# Nanobody design against a Hyphomicrobiales multicopper oxidase domain-containing protein

Target sequence: MRSGGGAIAKISDQGEMQPALDLALEARLKSLTIFPEIAVSRTEMVMLTGGGADYQWGLNGKSSMHDVLFTVREGERYEVMFHNMTGMAHPMHLHGHYFKVVGIGGRRLDGAVRDTILVPVNEMVTIQFDANNPGTWAFHCHHIYHMNSGMMGAIAYASAA

Starting nanobody (VHH): EVQLVESGGGLVQTGGSLRLSCTASGSTFGGNAAGWYRQVPGTQYELVAGIAKGDATSYEDSVKGRFTISRDNAKNTLYLQMNSLKPEDTGMYYCAGRLGGPGGSSWGQGTQVTVSS

Backbone model:
């Protein structure tokens, strides 16, 4: 169901969680990426909200590419803590970057490097990424209906001044 | 029907303490994820502290070590203990959380915290 070619970004951009080919590609992505331990410049928190009667979804009360979740500086390491305050799990996807899963709940992990992570109901999931690709990038739920109904925001790079 | 009501805000001098409470009615917090947000007028909301399943907590860097989020599920109440308050902590503080029943997040009306020099 997922298509290949170009391959990592294209598969991610086509959006649906699908069978074994995607998993093999995910494993290859992990094996190709070196993610050293370095100091974190800042920890950002992202609360997943929504799913009520109005079918409105959000990240920290923000709902589009025009909403900046946080700003980063090139060359720094960032940590993001997701808190899922909704009634369902959400696969969260970051454009333009890979991240390592470093925690679930209060437990630290030396987890896989990927661009998408499932955040279970009521759970905290912690990731780290390097700000190594200047631009403005989407951060959103990979479930298309949730994204289109507001579970989306942007990561922006600070200008050089 | 389902409501979150914050209380405990007020005027306090720099270095002082306040304890905010958020009580749910019409439903329960349970072990669901919840958090405290704050807003200075004219700015975006800032998530201050979060609590998740298993009572895992996280804090915004500027409040770490000074603020403590906690909850008492028997009293259906979420707390934010704020110590060593600074003028930059001034703002409207909101409780948010998933309450029991059909999924979805609820928000309170806010309680004002004002820290004077």
């Amino acid at each position: 169901m997922r298509s290949g070619g170009g391959a990592i970004a294209k598969i991610s951009d086509q959006g649906e969680m699908q069978p074994a080919l995607d998993l093999a590609l995910e494993a290859r992505l992990k094996s190709l990426t070196i993610f050293p331990e370095i100091a974190v410049s800042r920890t950002e928190m992202v609360m997943l909200t929504g799913g009520g009667a109005d079918y409105q979804w959000g990240l920290n009360g923000k709902s589009s590419m025009h909403d900046v979740l946080f700003t980063v500086r090139e060359g720094e390491r960032y940590e993001v803590m997701f808190h899922n305050m909704t009634g369902m799990a959400h696969p969260m996807h970051l454009h333009g970057h890979y991240f390592k899963v470093v925690g679930i709940g209060g437990r630290r992990l030396d987890g896989a490097v990927r661009d998408t992570i499932l955040v279970p109901v009521n759970e905290m999931v912690t990731i780290q990424f390097d700000a190594n690709n200047p631009g403005t990038w989407a951060f959103h739920c990979h479930h298309i209906y949730h994204m289109n109904s507001g579970m989306m925001g942007a990561i922006a790079y600070a200008s050089a001044a | 029907e389902v409501q979150l009501v914050e209380s405990g805000g007020g005027l306090v001098q720099t270095g002082g303490s306040l304890r905010l409470s958020c009580t749910a009615s019409g439903s329960t917090f349970g072990g669901n994820a919840a958090g405290w947000y704050r807003q200075v007028p004219g700015t975006q909301y800032e998530l201050v502290a979060g609590i998740a399943k298993g009572d895992a907590t996280s804090y915004e860097d500027s409040v770490k070590g000074r603020f403590t989020i906690s909850r008492d599920n028997a009293k259906n109440t979420l707390y934010l203990q704020m110590n060593s308050l600074k003028p930059e902590d001034t703002g409207m503080y909101y409780c948010a959380g998933r309450l029991g029943g059909p999924g979805g997040s609820s928000w309170g009306q806010g309680t004002q915290v004002t820290v004077s020099s």

The site is a face of target strands carrying M45, M47, M81 and H83, bordered by N122 to M124, the M85 to G87 loop and a glycine loop at G50 to G52. At the start, binder N32, A33 and K53 hydrogen bond to target N122, and K53 forms a salt bridge with target E123. Binder Y37, L47, S58, A96 and R98 lie against the methionines.

Structures and outcomes here are all computed, and none has been confirmed by experiment. Residues are numbered sequentially along each chain, without an antibody scheme. Each round is compared with the parent, the best design up to that point.

## Round 1: S58M+S105A

If S58M+S105A is applied, binding is predicted to fall sharply. In the parent, S58 in CDR2 sits against target M45 and M81 and hydrogen bonds to H83, while S105 in CDR3 bonds to the backbone of target G50 and M85. The variant has no reliable modelled pose. Losing the hydroxyls is a plausible cause, though neither mutation is tested alone.

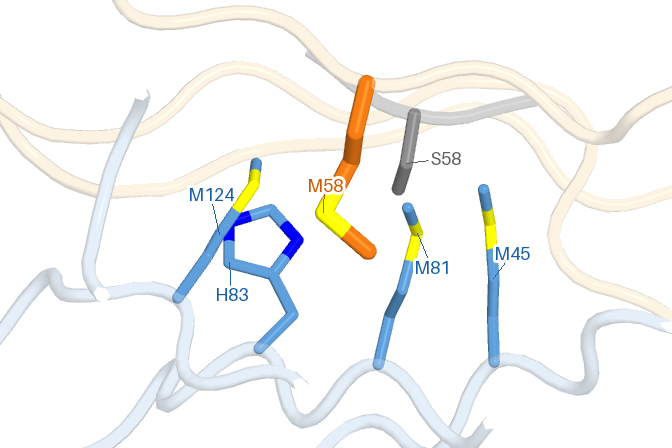
S58M beside target M45, M81 and H83, with the old side chain gray, the new one orange and target residues blue. Dashes in these pictures mark polar contacts in a single prediction; only those that persist from model to model count as bonds in the text.

## Round 2: G104Y+S105H

G104Y+S105H appears to impair predicted binding severely. Binder G104 only brushes target G50 to G52 and M85, and S105 bonds to the backbone there. The variant cannot be placed with confidence, perhaps because aromatic rings are too bulky so close to the target's main chain.

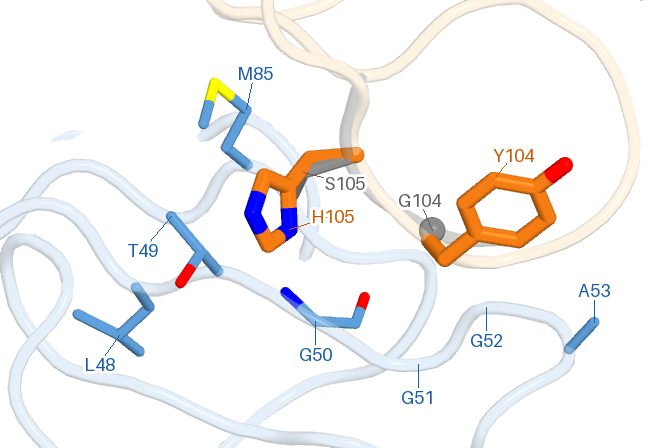
G104Y+S105H laid onto the parent's pose, near target G50 to G52 and M85.

## Round 3: S58G+G104D

For S58G+G104D, the model gives essentially unaltered binding, and the parent stays. Binder G58 gives up the hydrogen bond to target H83, while D104 grazes the glycine loop. The backbone of binder I51 now bonds to H83 and binder A33 leans against it, which may compensate.

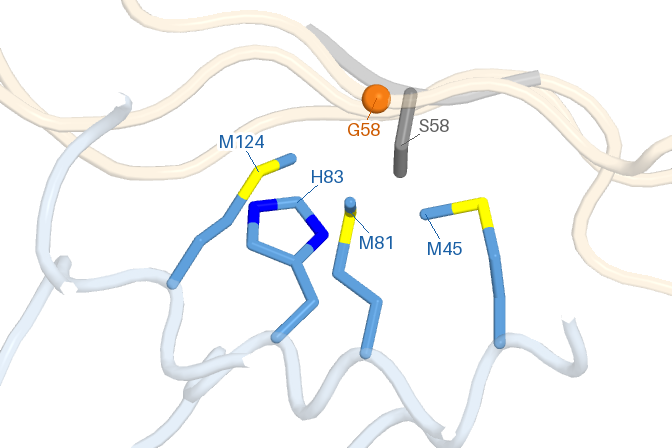
S58G beside target M45, M81, H83 and M124.

## Round 4: Y59G+G97Q

The binder receives Y59G+G97Q, and the predicted outcome is a steep decline. Binder Y59 and G97 make only glancing contact with target M45 and M85, respectively, and the variant has no dependable pose. The contacts do not explain a loss this large.

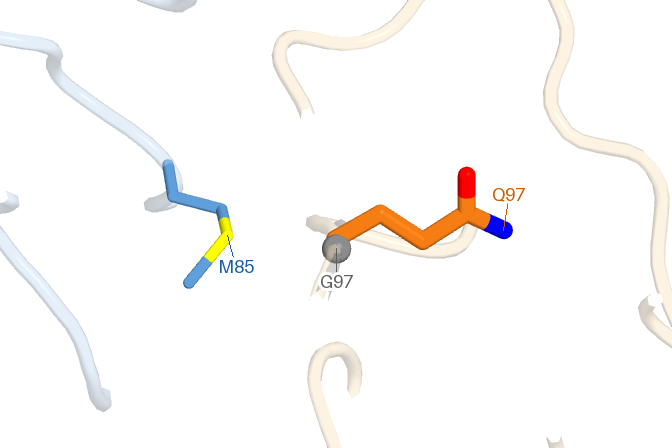
G97Q laid onto the parent's pose, near target M85.

## Round 5: A33S+S58M

With A33S+S58M, affinity is expected to decrease. Binder A33 in CDR1 rests against target M85 and N122, and serine makes it more polar. Methionine at binder position 58 again removes the hydroxyl that bonds to target H83 and adds bulk. The variant's placement is uncertain, and either mutation could be responsible.

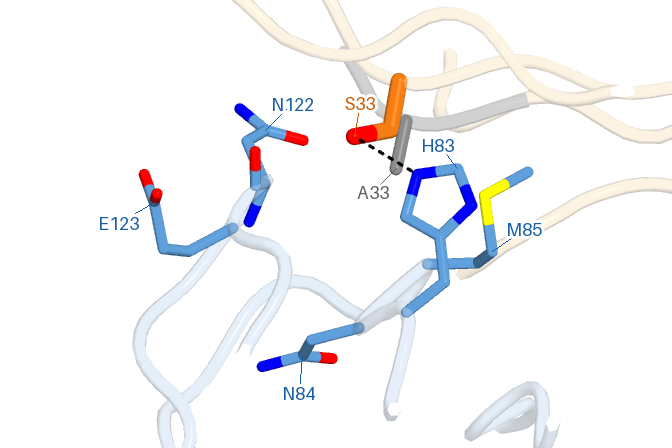
A33S beside target H83, N84, M85 and N122.

## Round 6: G50K+G103V

The G50K+G103V form is predicted to grip the target far less tightly. Binder G50 in CDR2 lies just within reach of target M45 and H83, and binder G103 skims target G51, G52 and G87. No trustworthy pose emerges. A long, charged lysine may fit poorly against the methionine-rich face, though the valine could also contribute.

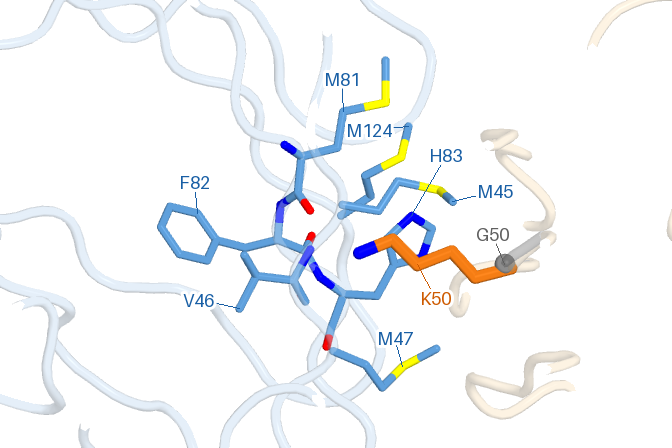
Binder G50K laid onto the parent's pose, near target M45, M47 and H83.

## Round 7: A33T+G103D

If A33T+G103D is applied, predicted binding goes up, and the variant becomes the parent. Binder T33 keeps its backbone bond to target N122, fits against target M47, N84 and M85, and adds hydrogen bonds to the backbone of N84 and N122. Threonine offers a methyl for the methionines and a hydroxyl for the main chain. Binder D103 hardly meets target G52, so T33 is the likelier contributor, although it is not isolated. The gain comes despite lost bonds from binder Q44 and S105 to target K62 and M85.

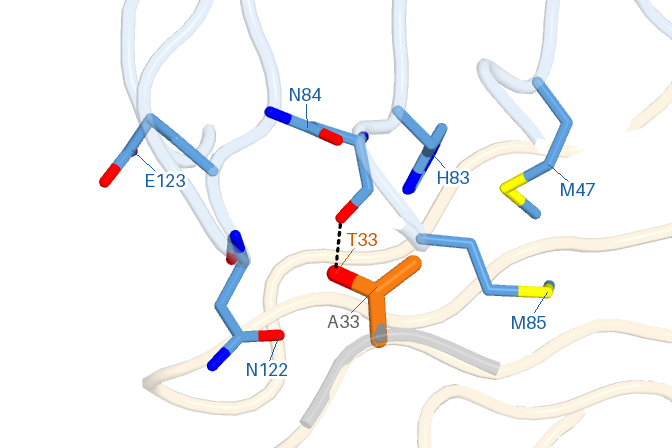
A33T beside target M47, N84, M85 and N122.

## Round 8: A52S+Y59E

A52S+Y59E appears to improve modelled binding, and both mutations are carried forward. Binder A52 in CDR2 rests on target E123. Serine keeps that contact, reaches target M124, and hydrogen bonds to H83 and the E123 backbone. Binder E59 stays peripheral, near target T43 and M45. The small hydroxyl plausibly supplies the gain, even as binder Y37 loses contact with target M47 and N60.

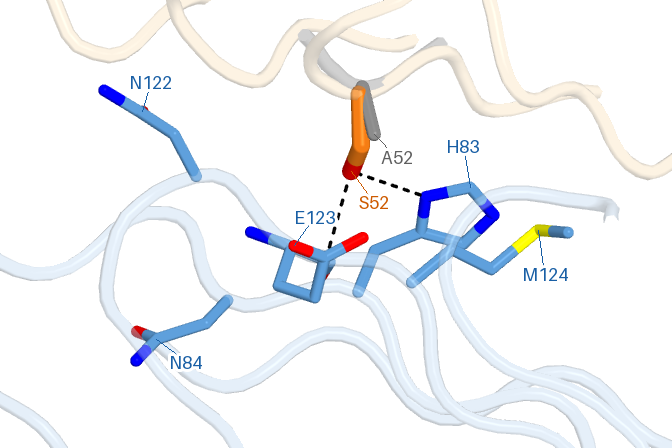
A52S beside target H83, E123 and M124.

## Round 9: P102Q+G104D

For P102Q+G104D, the model gives improved binding, making this the new parent. Binder position 102 has no lasting target contact before or after. Binder D104 settles against target G52, despite the nearby negative charge of target D54. Binder R98 gains contact with target G87, while S52 loses its bond to the target E123 backbone. G104D was also part of a neutral pair in round 3, so the benefit may depend on context or on replacing the rigid proline.

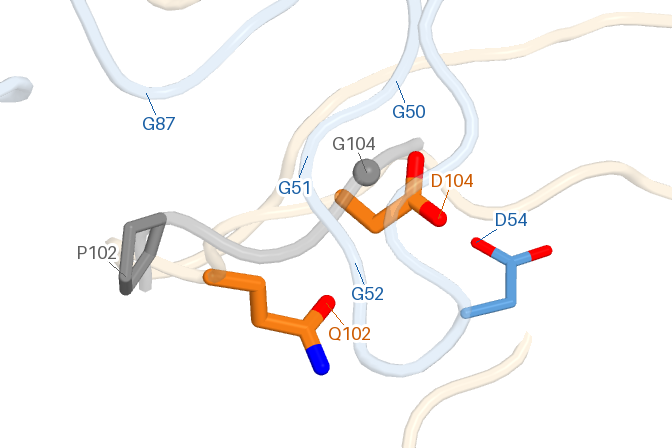
P102Q+G104D near target G52, D54 and G87.

## Round 10: A56R+D103P

The parent is changed by A56R+D103P, and the computed result is a decline in binding. Binder A56 in CDR2 lies against target G105 and M124. Arginine adds contact with target G106 and a bond to the G105 backbone, while binder P103 remains marginal. However, framework residues D61 and K64 lose their hydrogen bonds to target T43, suggesting that accommodating the long side chain shifts the binder.

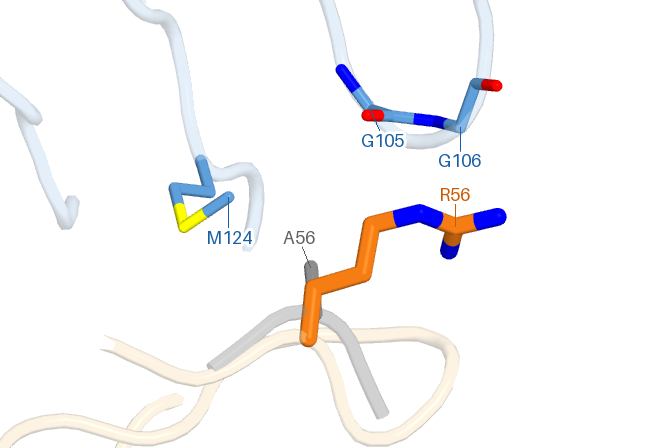
A56R beside target G105, G106 and M124.

## Round 11: R98H+S105K

With R98H+S105K, predicted affinity drops steeply. Binder R98 in CDR3 runs along target M85, T86 and G87 and hydrogen bonds to the T86 backbone and to N122. Binder S105 rests on M85. The variant finds no convincing pose. Histidine probably lacks arginine's reach, and lysine may crowd M85.

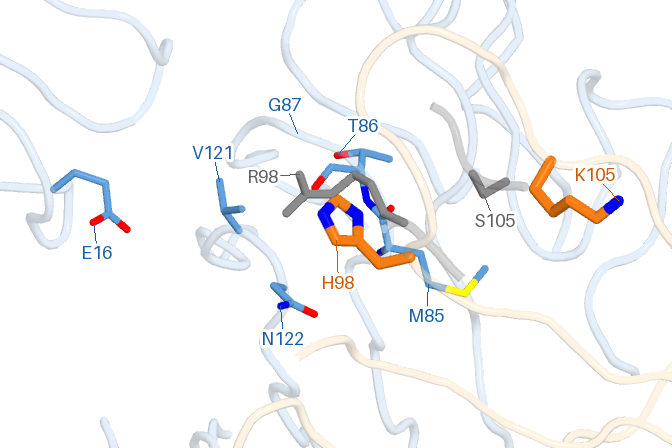
R98H+S105K beside target M85, T86, G87 and N122.

## Round 12: I51V+A56K

The I51V+A56K form is modelled as holding the target less tightly. Binder position 51 only grazes target H83 with either residue. Binder K56 adds contact with target G106, but D61 and K64 again lose their bonds to target T43, and binder K53 loses its packing against target E123. The resemblance to round 10 suggests that long, positive side chains at position 56 cost more than they add.

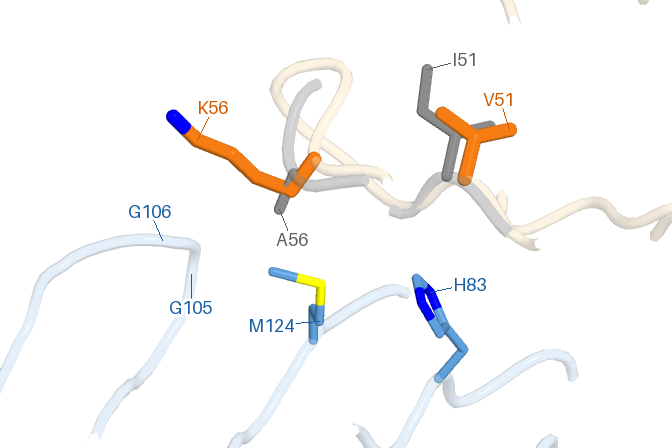
I51V+A56K beside target H83, G105, G106 and M124.

## Round 13: S52H+G101W

If S52H+G101W is applied, binding is predicted to go down a long way. Binder H52 still bonds to target H83 but no longer rests on E123, and W101 makes no consistent target contact. Binder T33, A56 and S58 lose contact with target M47, M124 and M45, respectively. The larger ring at position 52 may wedge the surfaces apart.

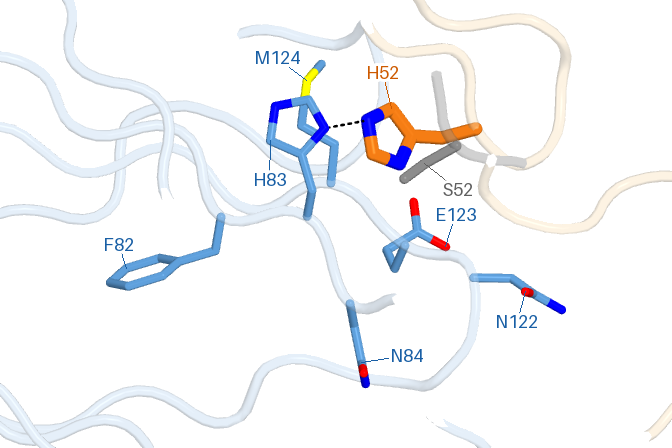
S52H beside target H83, E123 and M124.

## Round 14: T33N+D104L

T33N+D104L appears to weaken predicted binding greatly. Binder T33 nestles among target M47, H83, N84 and M85, and asparagine lacks its methyl and hydroxyl pairing. Leucine at binder position 104 puts a hydrophobic group where aspartate meets target G52. Either could be at fault, and the pose is too uncertain to show new contacts.

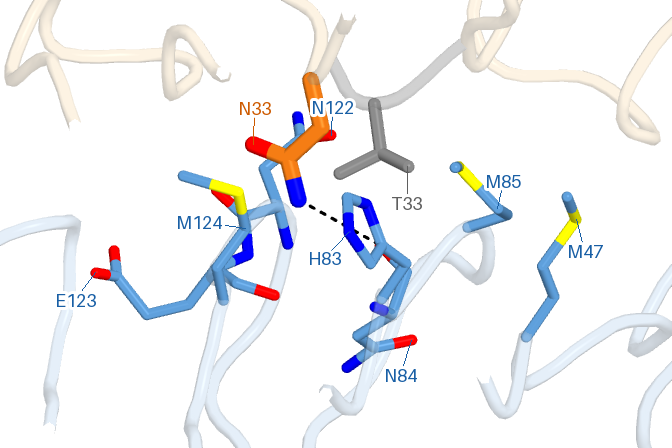
T33N beside target M47, H83, N84 and M85.

## Round 15: A34Y+R98L

For A34Y+R98L, the model gives strongly impaired binding. Binder A34 in CDR1 lightly contacts target M47 and M85, and there may be no room for tyrosine. Leucine cannot reproduce the hydrogen bonds from binder R98 to target T86 and N122. As in round 11, a pair that removes this arginine leaves no reliable pose.

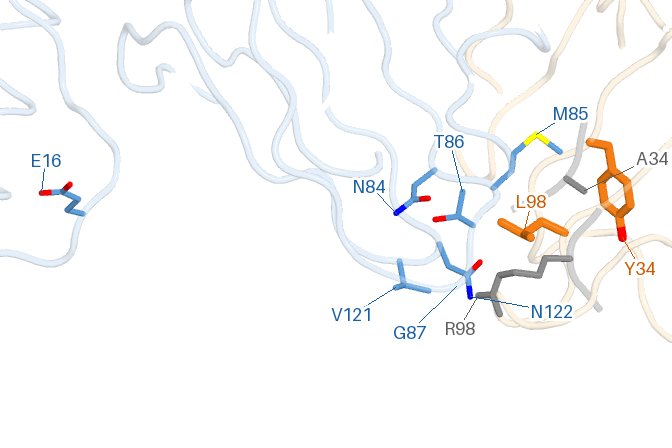
A34Y+R98L near target M85, T86, G87 and N122.

## Round 16: S52A+A56G

The binder takes S52A+A56G, and the predicted outcome is a large decline. The mutations remove the hydroxyl that bonds to target H83 and the methyl that meets target G105 and M124. The variant cannot be docked with confidence. Earlier parents bind in the model with A52, so G56 or the combination may account for the severity.

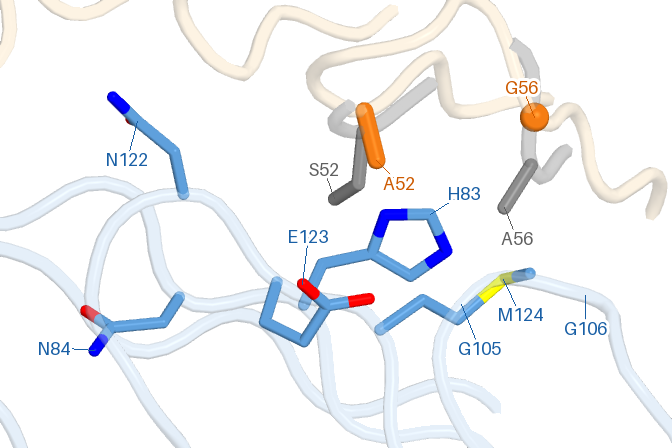
S52A+A56G beside target H83, G105 and M124.

## Round 17: I51S+D103T

With I51S+D103T, affinity is expected to stay about level, and the parent is kept. Binder positions 51 and 103 remain at the fringe of target H83 and the glycine loop, respectively. Binder D104 moves clear of target D54 and bonds to the target A53 backbone, without a clear net benefit.

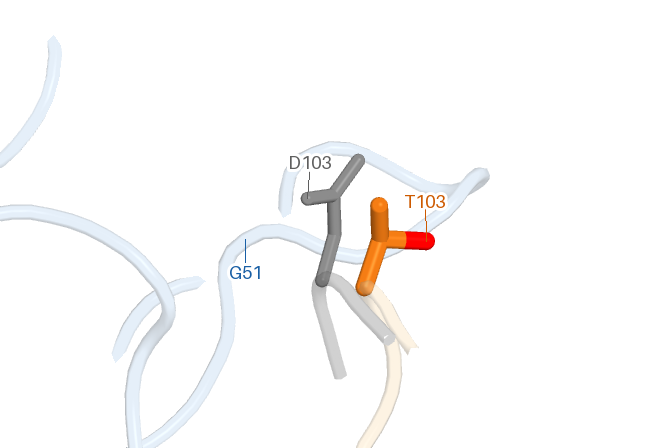
D103T beside target G51.

## Final design

The best design is the round 9 variant, which carries A33T+A52S+Y59E+P102Q+G103D+G104D. It is predicted to bind far better than the start, with a confidently modelled interface.

Final sequence: EVQLVESGGGLVQTGGSLRLSCTASGSTFGGNTAGWYRQVPGTQYELVAGISKGDATSEEDSVKGRFTISRDNAKNTLYLQMNSLKPEDTGMYYCAGRLGGQDDSSWGQGTQVTVSS

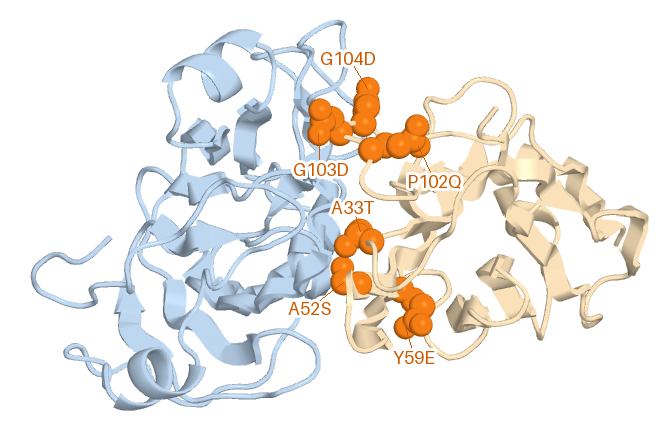
The final complex, with the target pale blue, the binder pale orange and side chains that differ from the start as orange spheres.

## What the target wants from a binder

The predictions favor small hydroxyl side chains at the center of the interface. Binder T33 sits among target M47 and M85 while bonding to the target backbone, and S52 and S58 both bond to target H83. Every mutation comes in a pair, so these individual preferences are inferred.

Around that center, the favored design keeps binder N32 and K53 on target N122, with K53 paired to E123, and a hydrophobic L47 on target M45 and M47. It has a compact A56 against target G105 and M124, a long R98 along target M85 to G87, and small A96 and S105 beside M85. At the edges, binder D61 and K64 bond to target T43, and D104 meets the glycine loop. Binder positions 51 and 103 tolerate small polar residues.

The predictions disfavor pairs that put bulk at binder positions 34, 50, 52, 58, 97 or 105, large hydrophobic residues at 104, or long positive residues or glycine at 56, as well as those that replace T33 or R98. An added local contact is of little use if the rest of the interface loosens to make room for it.